What Makes a Minibinder Fit a Chloroflexota Hydrolase

Target, a hydrolase from Chloroflexota (perhaps one domain of it): MNIFFDVDYTILGADGSMRPDTEETFQKLIADGHVVYVWSGVGIRRAEVRRLGLESYVSDIFQKPIEDYEQGLATWGVTTRPDFVIDDHPEIVRNFGGFVCSPYYWRNANDTEMQQIYRVIADVVATGGSEHDAYRSGT
Starting binder, a 75-residue minibinder: SRERMIELFEILSEVADRLKSPKKIDRLIEKFNKALDKLRKALLKGKISEAEFDRKLDELFDKFEEIIEEEIAAE

Structure prediction before any mutation:
Amino acid sequence: MNIFFDVDYTILGADGSMRPDTEETFQKLIADGHVVYVWSGVGIRRAEVRRLGLESYVSDIFQKPIEDYEQGLATWGVTTRPDFVIDDHPEIVRNFGGFVCSPYYWRNANDTEMQQIYRVIADVVATGGSEHDAYRSGT
Amino acid sequence: SRERMIELFEILSEVADRLKSPKKIDRLIEKFNKALDKLRKALLKGKISEAEFDRKLDELFDKFEEIIEEEIAAE
């Protein structure tokens, strides 16, 4: 699957910390044959992806549409349609399918959201869906 | 709103080193995260609407901001 992660409050907190298990999750998704992308409504976050040490895992970095999602892909030059979106905003996740994550505002070593995201993706591959409350099948 | 919260956490990030009680800030953030998780779970299960979630989230931010301002003023 083409898997798209939002940056702010999905992988990166306001304090500049990375959400626990982000690198490990990217590694496991790639090992399972997925393609990982990063996008953001504020622009191309290459500097942040590089600072977090994630650049080698990410196939491309896009600007995220904030409305009219399907048309917005072309508008912002998003050349790959997401199969699975991780975002704290429910609307974009409902559109493409994926996981509505809790927002990661500040460092929290007990955050397990990336582990749950990985498990849901594995279940979608195995069975076509998930019973997790944060999972959305898409429209 | 999300923008007001982003600004609040960015300000907190800039002043956190100057606060006398870093453990107190960690505990406040933990309580905030727990309350937020409860609101998110209720939204995900369909127990509250998105409009109700936004309203309750703003109330949670107002409380959190008030506490942070009190801690800064106590310095």

The binder docks on a surface built mostly from loops. At its centre are the target's Tyr105 and Trp106, two large aromatic residues. On one side runs the stretch from Val100 to Pro103, with Asp133 and Ala134 close by; on another lie Tyr9, Ala14 and Asp15. Asp88 and His89 add a polar corner, and the helical residues Pro90 and Arg94 complete the edge. The starting binder covers this site with three helices: helices 1 and 2 supply most of the contacts, and helix 3 adds Glu50, which pairs with the target's Arg94.

All structures here are computed, and every change in binding is a model's estimate, never a laboratory measurement. Each variant is built on the incumbent, the best design so far, and replaces it only if predicted to bind better.

1. What happens to affinity for the target when I6F + I29T + R40K is introduced into the binder? Affinity is predicted to fall by a plain margin, so the incumbent stays. In the incumbent, helix 1's Ile6 packs against the target's Tyr9, helix 2's Ile29 against its Trp106, and the Arg40 side chain hydrogen-bonds to the backbone of Cys101. The variant has no reliable modelled placement, so its own contacts are unknown. Polar Thr29 may suit Trp106 less well than Ile29, but the three substitutions cannot be separated.

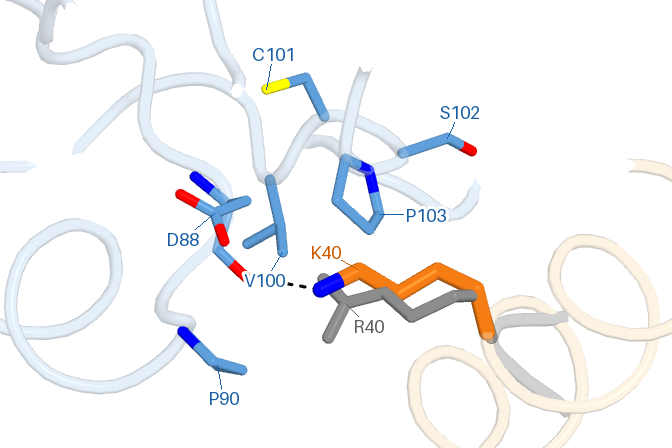
Close-up of R40K, with the old side chain gray, the new one orange and the target's residues blue, including Val100, Cys101, Ser102 and Pro103. In every panel, a dashed line is a polar contact in that particular model; the discussion ignores those that don't recur across predictions.

2. Is the I29L + R40Q + L44E variant predicted to bind the target more strongly? No, it appears to bind more weakly, and the incumbent remains. All three positions are in helix 2. Ile29 and Arg40 hold the contacts just described, while Leu44 packs on the target's Val100, Asp133 and Ala134. The model finds no dependable pose for the variant. A likely contributor is Glu44, which would bring negative charge close to the target's Asp133.

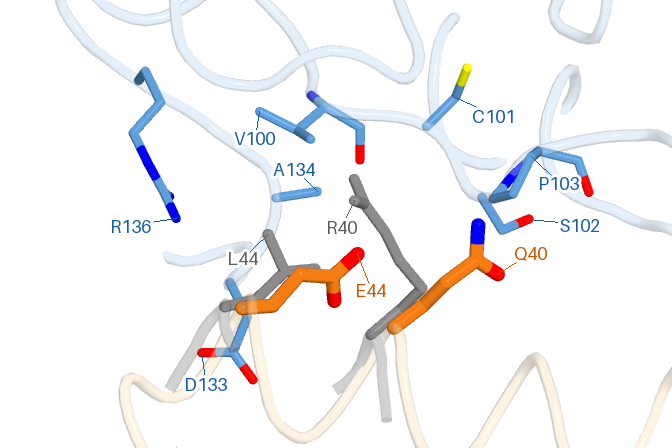
Close-up of R40Q and L44E, with the variant laid onto the earlier design's pose, near the target's Val100, Cys101, Asp133 and Ala134.

3. Is complex formation with the target favoured or disfavoured by R2A + N33D + K45T? Disfavoured, according to the prediction, and the incumbent is kept. Near the start of helix 1, Arg2 packs on the target's Tyr9 and His89, hydrogen-bonds to His89 and forms a salt bridge with Asp88. In helix 2, Asn33 only grazes Asn108, and Lys45 packs on Asp133. Where the new side chains would sit is uncertain. Thr45 gives up a positive charge beside acidic Asp133, which may contribute.

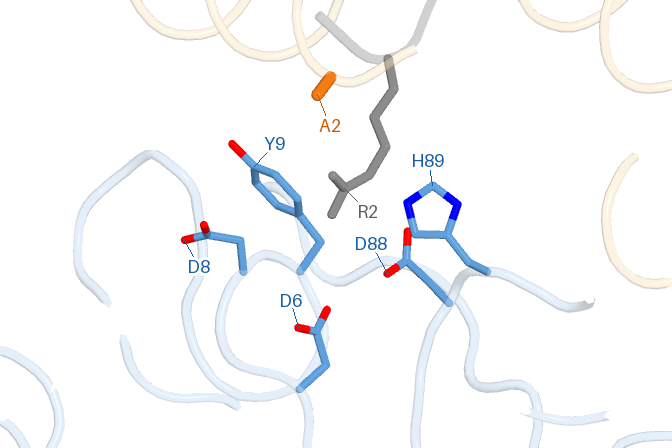
Close-up of R2A, with the variant laid onto the earlier design's pose, near the target's Tyr9, Asp88 and His89.

4. True or false: R2Y would boost the binder's affinity for the target. False; predicted affinity stays about level, and the incumbent holds its place. Arg2's salt bridge with the target's Asp88 and its contacts with His89 disappear, and Tyr2 makes only slight contact with Tyr9. Because this substitution is tested alone, the inference is fairly direct: Arg2's charged contacts seem to add little overall.

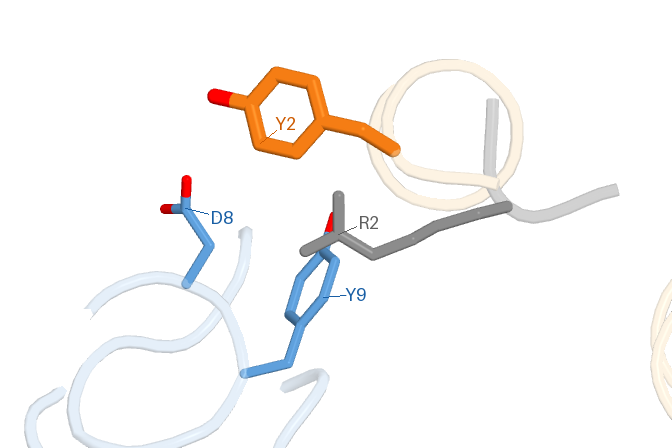
Close-up of R2Y, with the old binder laid onto the new pose, near the target's Asp8 and Tyr9.

5. If we introduced I6V + S13T, should we expect the binder to improve? No, the prediction is for no meaningful change, and the incumbent stays. Both residues are in helix 1. Val6 touches the target's Tyr9 only lightly, where Ile6 packed on it, and Thr13 keeps no lasting contact with Trp106, which Ser13 had. Each substitution preserves the character of the side chain, nonpolar at 6 and hydroxyl-bearing at 13, which may be why so little changes.

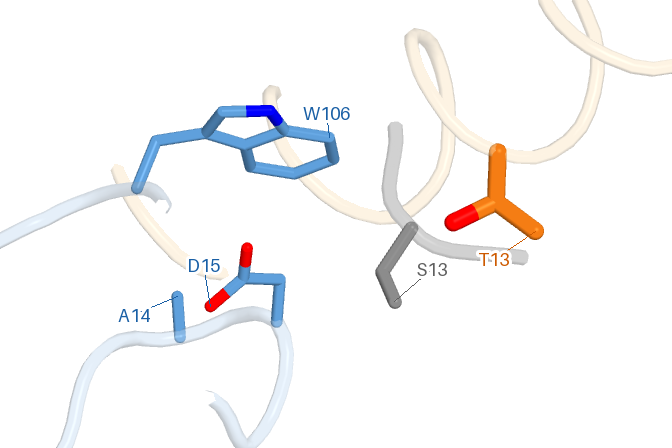
Close-up of S13T, near the target's Ala14, Asp15 and Trp106.

6. What happens to affinity for the target when I6M + R40K + K45D is introduced into the binder? Affinity is predicted to fall plainly, and the incumbent is retained. The substitutions replace Ile6 on the target's Tyr9, Arg40 with its hydrogen bond to the Cys101 backbone, and Lys45 on Asp133. The variant's pose is too uncertain to read. Asp45 would set negative charge against the target's negative Asp133, a probable drawback, though its share of the loss is unknown.

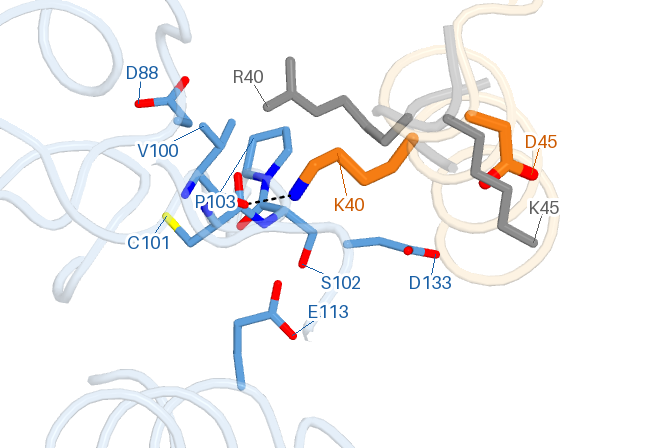
Close-up of R40K and K45D, near the target's Val100, Cys101, Ser102 and Asp133.

7. Is the F9A + L44F + K45R variant predicted to bind the target more strongly? No, it appears to bind more weakly, so the incumbent is unchanged. Helix 1's Phe9 packs on the target's Ala14, Tyr105 and Trp106; in helix 2, Leu44 packs on Val100, Asp133 and Ala134, and Lys45 on Asp133. No trustworthy pose shows what replaces these contacts. Phe44 may be too bulky for leucine's place, but the trio does not reveal which member does the harm.

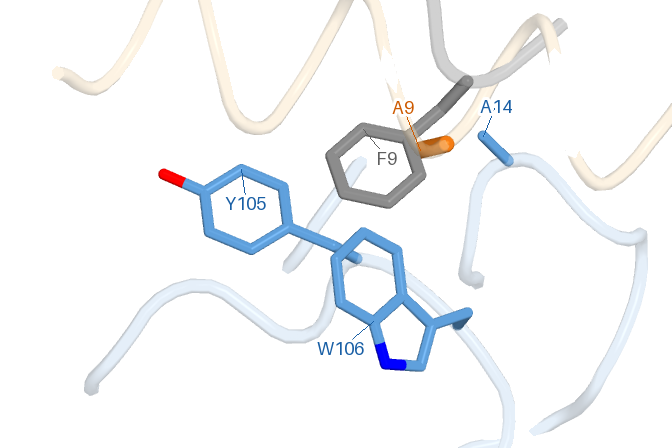
Close-up of F9A, near the target's Ala14, Tyr105 and Trp106.

8. Is complex formation with the target favoured or disfavoured by M5N + A16F + R40H? Favoured, by a large predicted margin, and this variant becomes the incumbent. In helix 1, Asn5 merely brushes the target's Tyr105, where Met5 packed, but Phe16 packs on Trp106, where Ala16 had no steady contact. In helix 2, the His40 side chain hydrogen-bonds to the backbone of Val100 and Ser102 and packs on the Val100–Ser102 stretch; Arg40 had one such bond, to Cys101. Aromatic Phe16 plausibly suits Trp106, yet the gain belongs to the set.

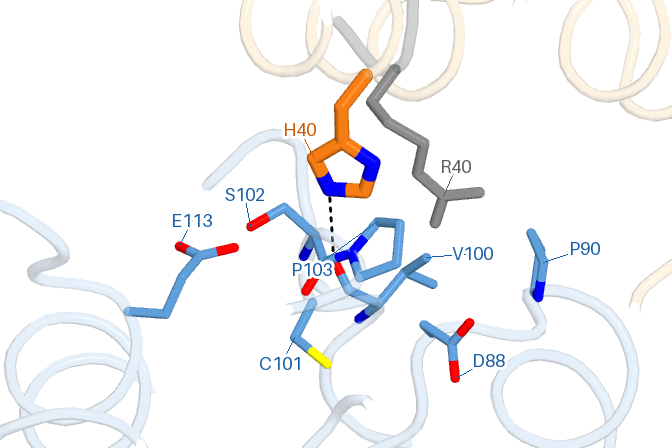
Close-up of R40H, near the target's Val100, Cys101, Ser102 and Pro103.

9. True or false: R2Y + F16Y + F53I would boost the binder's affinity for the target. False; predicted affinity stays about level, and the incumbent remains. Tyr2 loses Arg2's contacts with the target's Asp88 and His89. Tyr16 gives up Trp106 for a faint touch on Arg107, and helix 3's Ile53 loses Phe53's packing on Pro103. The unchanged Leu57 also leaves Tyr105. The contacts do not explain why so many losses cost so little.

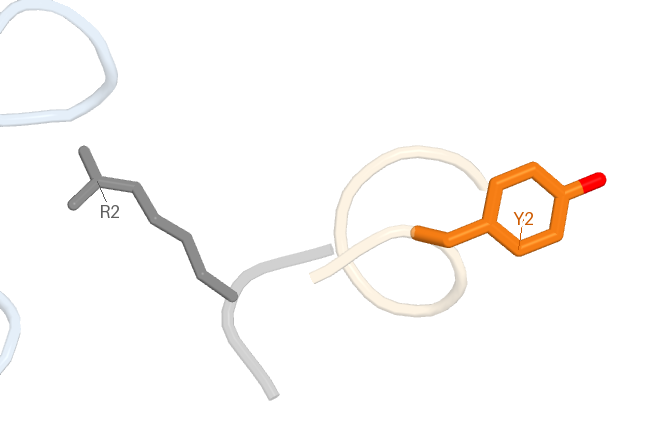
Close-up of R2Y, with the old binder laid onto the new pose and no target residue close enough to be drawn.

10. If we introduced R2Q + L44Y + E50D, should we expect the binder to improve? No, expect a large decline by the prediction; the incumbent stays. Arg2 pairs with the target's Asp88. Leu44 packs on Val100, Asp133 and Ala134, and its backbone hydrogen-bonds to Arg136. Helix 3's Glu50 packs on Pro90 and forms a salt bridge with Arg94. The variant's arrangement cannot be modelled with confidence. Asp50 keeps the negative charge on a shorter side chain, which may serve Arg94 less well, but no single substitution can be blamed.

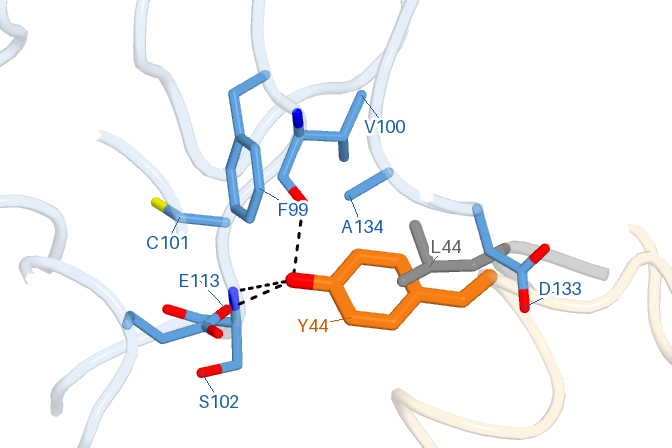
Close-up of L44Y, near the target's Val100, Cys101, Asp133 and Ala134.

11. What happens to affinity for the target when D17E is introduced into the binder? Affinity is predicted to rise plainly, and the variant becomes the incumbent. Neither Asp17 nor Glu17, in helix 1, has steady contact with the target. Elsewhere, the Asn33 side chain gains a hydrogen bond to the backbone of Arg107, while Arg2's salt bridge with Asp88, Ile6's packing on Tyr9 and Leu44's backbone bond to Arg136 are lost. The credit is Glu17's alone, but these contacts do not explain it.

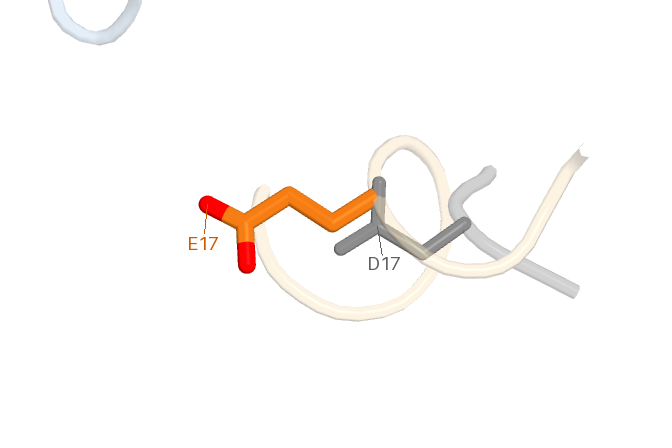
Close-up of D17E, with no target residue close enough to be drawn.

12. Is the F9A + D37Q + L57T variant predicted to bind the target more strongly? Yes, it appears to bind far more strongly, and it takes over as the incumbent. Phe9 packed on the target's Tyr9, Ala14, Tyr105 and Trp106; Ala9 keeps Trp106 and adds a hydrogen bond to it from its own backbone. In helix 2, Gln37 lightly touches Asn108 and Asp111; in helix 3, Thr57 drops Leu57's contact with Tyr105. Arg2 and Ile6 regain Asp88 and Tyr9. Removing Asp37's negative charge near Asp111 may help, but the gain is shared.

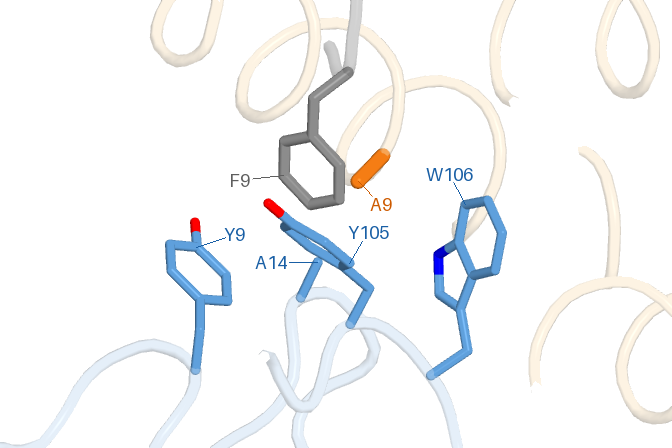
Close-up of F9A, near the target's Tyr9, Ala14, Tyr105 and Trp106.

13. Is complex formation with the target favoured or disfavoured by R2N + I6V + L36V? Strongly disfavoured, the model predicts, so the incumbent stands. Asn2 loses the salt bridge with the target's Asp88 and only skims His89. Val6 still packs on Tyr9, and helix 2's Val36 still packs on Pro103 and Tyr105. Side-chain hydrogen bonds from Ser13 to the Asp15 backbone and from Asn33 to the Arg107 backbone vanish, which may contribute. The contacts do not fully account for so large a drop.

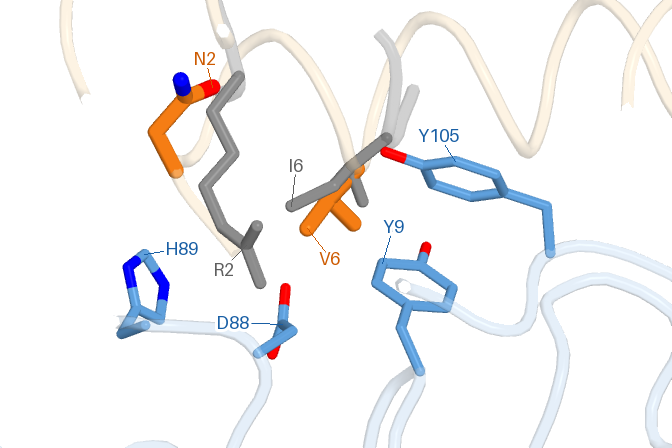
Close-up of R2N and I6V, near the target's Tyr9, Asp88, His89 and Tyr105.

14. True or false: L43W + F64I would boost the binder's affinity for the target. True, predicted affinity goes up plainly, and the variant becomes the incumbent. In helix 2, Leu43 had no steady contact, whereas Trp43 packs on the target's Pro90 and Val100. In helix 3, Ile64 stays on Trp106, as Phe64 did. Ile29 gains Trp106 and Arg107, although Leu44 leaves Val100. Trp43's large nonpolar surface probably helps, but F64I arrived with it.

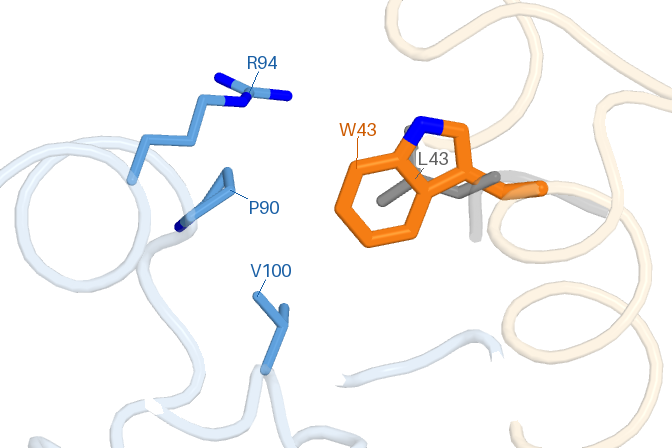
Close-up of L43W, near the target's Pro90, Arg94 and Val100.

15. If we introduced F61L, should we expect the binder to improve? No, expect a plain decline by the prediction; the incumbent stays. Helix 3's Phe61 packs on both Tyr105 and Trp106 of the target, while Leu61 keeps only Trp106. Gln37 also loses its hydrogen bonds to Ser102 and Asp111. As a lone substitution, this suggests that the larger, aromatic phenylalanine is better suited to the aromatic pair.

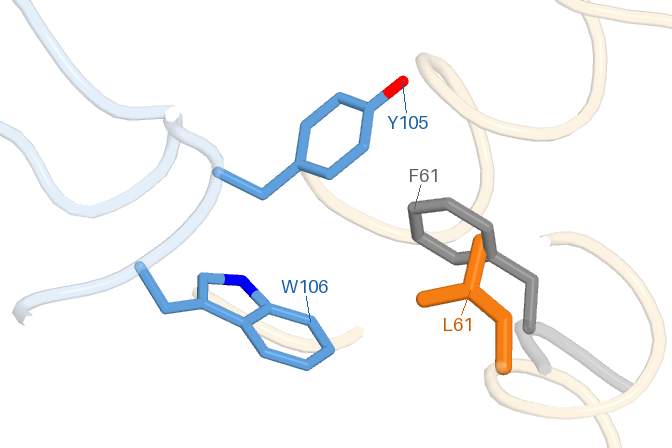
Close-up of F61L, near the target's Tyr105 and Trp106.

16. What happens to affinity for the target when R2E is introduced into the binder? Affinity is predicted to hold about steady, and the incumbent remains. Arg2's salt bridge with the target's Asp88 gives way to two like charges near each other, yet Glu2 still packs on and hydrogen-bonds to His89. Glu17 also gains a salt bridge with Arg107, which may offset the repulsion.

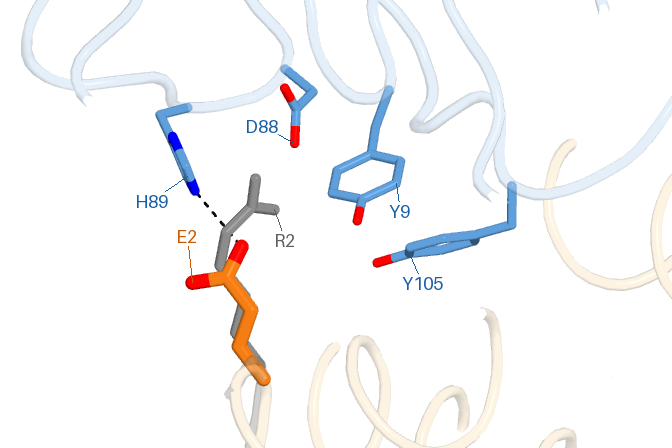
Close-up of R2E, near the target's Tyr9, Asp88, His89 and Tyr105.

17. Is the I6L + H40W + F61L variant predicted to bind the target more strongly? No, it appears to bind more weakly, and the incumbent is kept. Leu6 packs on the target's Tyr9 and Tyr105, and Trp40 packs along Val100 to Pro103 but loses His40's side-chain hydrogen bond to the Cys101 backbone. Leu61 again gives up Tyr105. Since F61L alone was predicted to weaken binding, it probably contributes here; the effects of the other two stay unresolved.

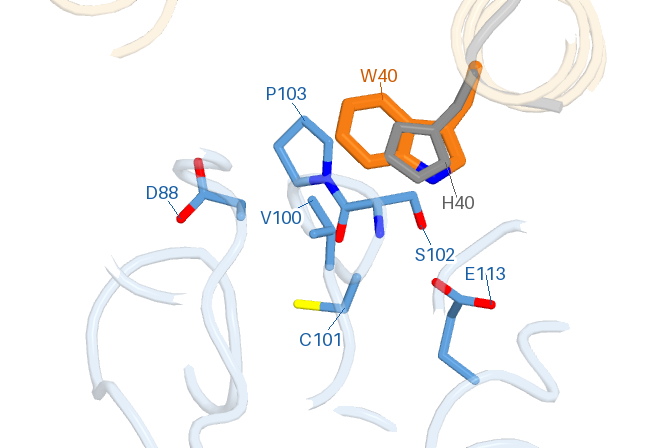
Close-up of H40W, near the target's Val100, Cys101, Ser102 and Pro103.

The best design overall is the incumbent from variant 14, carrying M5N, F9A, A16F, D17E, D37Q, R40H, L43W, L57T and F64I, and predicted to bind far more strongly than the start: SRERNIELAEILSEVFERLKSPKKIDRLIEKFNKALQKLHKAWLKGKISEAEFDRKTDELFDKIEEIIEEEIAAE

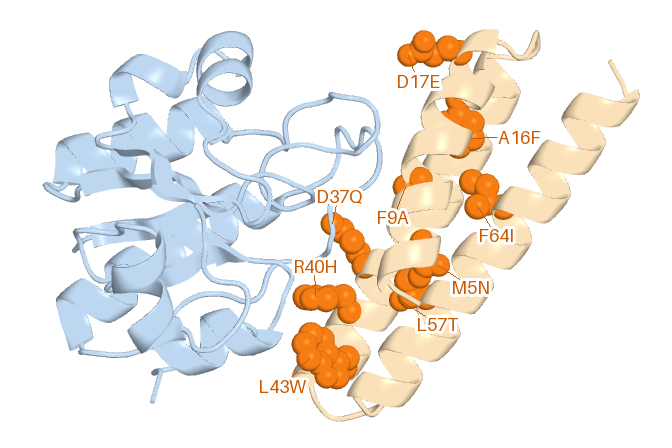
The whole final complex, with the target pale blue, the binder pale orange and the side chains that differ from the start shown as orange spheres.

What does this target want from a binder? The predictions favor a nonpolar face around the target's Tyr105 and Trp106, supplied by Leu12, Phe16, Ile29, Phe32, Leu36, Phe61 and Ile64. The evidence is firmest at 61, where phenylalanine outperforms leucine in a single substitution. Position 9 can be small: alanine sits in the best design, though it also appeared in a weaker trio.

Beside Val100 to Ser102, histidine at 40 is favored; lysine, glutamine and tryptophan there appeared only in weaker variants, always with other changes. Tryptophan at 43 adds nonpolar contact with Pro90 and Val100. Leucine at 44 is worth keeping, since glutamate, phenylalanine and tyrosine all came in losing sets.

Charge should complement the target: Lys45 faces Asp133, Glu50 faces Arg94 and Asp26 faces Arg107. Uncharged, polar Gln37 suits Ser102 and Asp111. Position 2 is more forgiving, as tyrosine and glutamate each left the prediction level. Glutamate at 17 helps for reasons the contacts do not show.

The predictions advise against trimming Phe61 and, more tentatively, against negative charge near Asp133 or polar side chains in place of Ile29.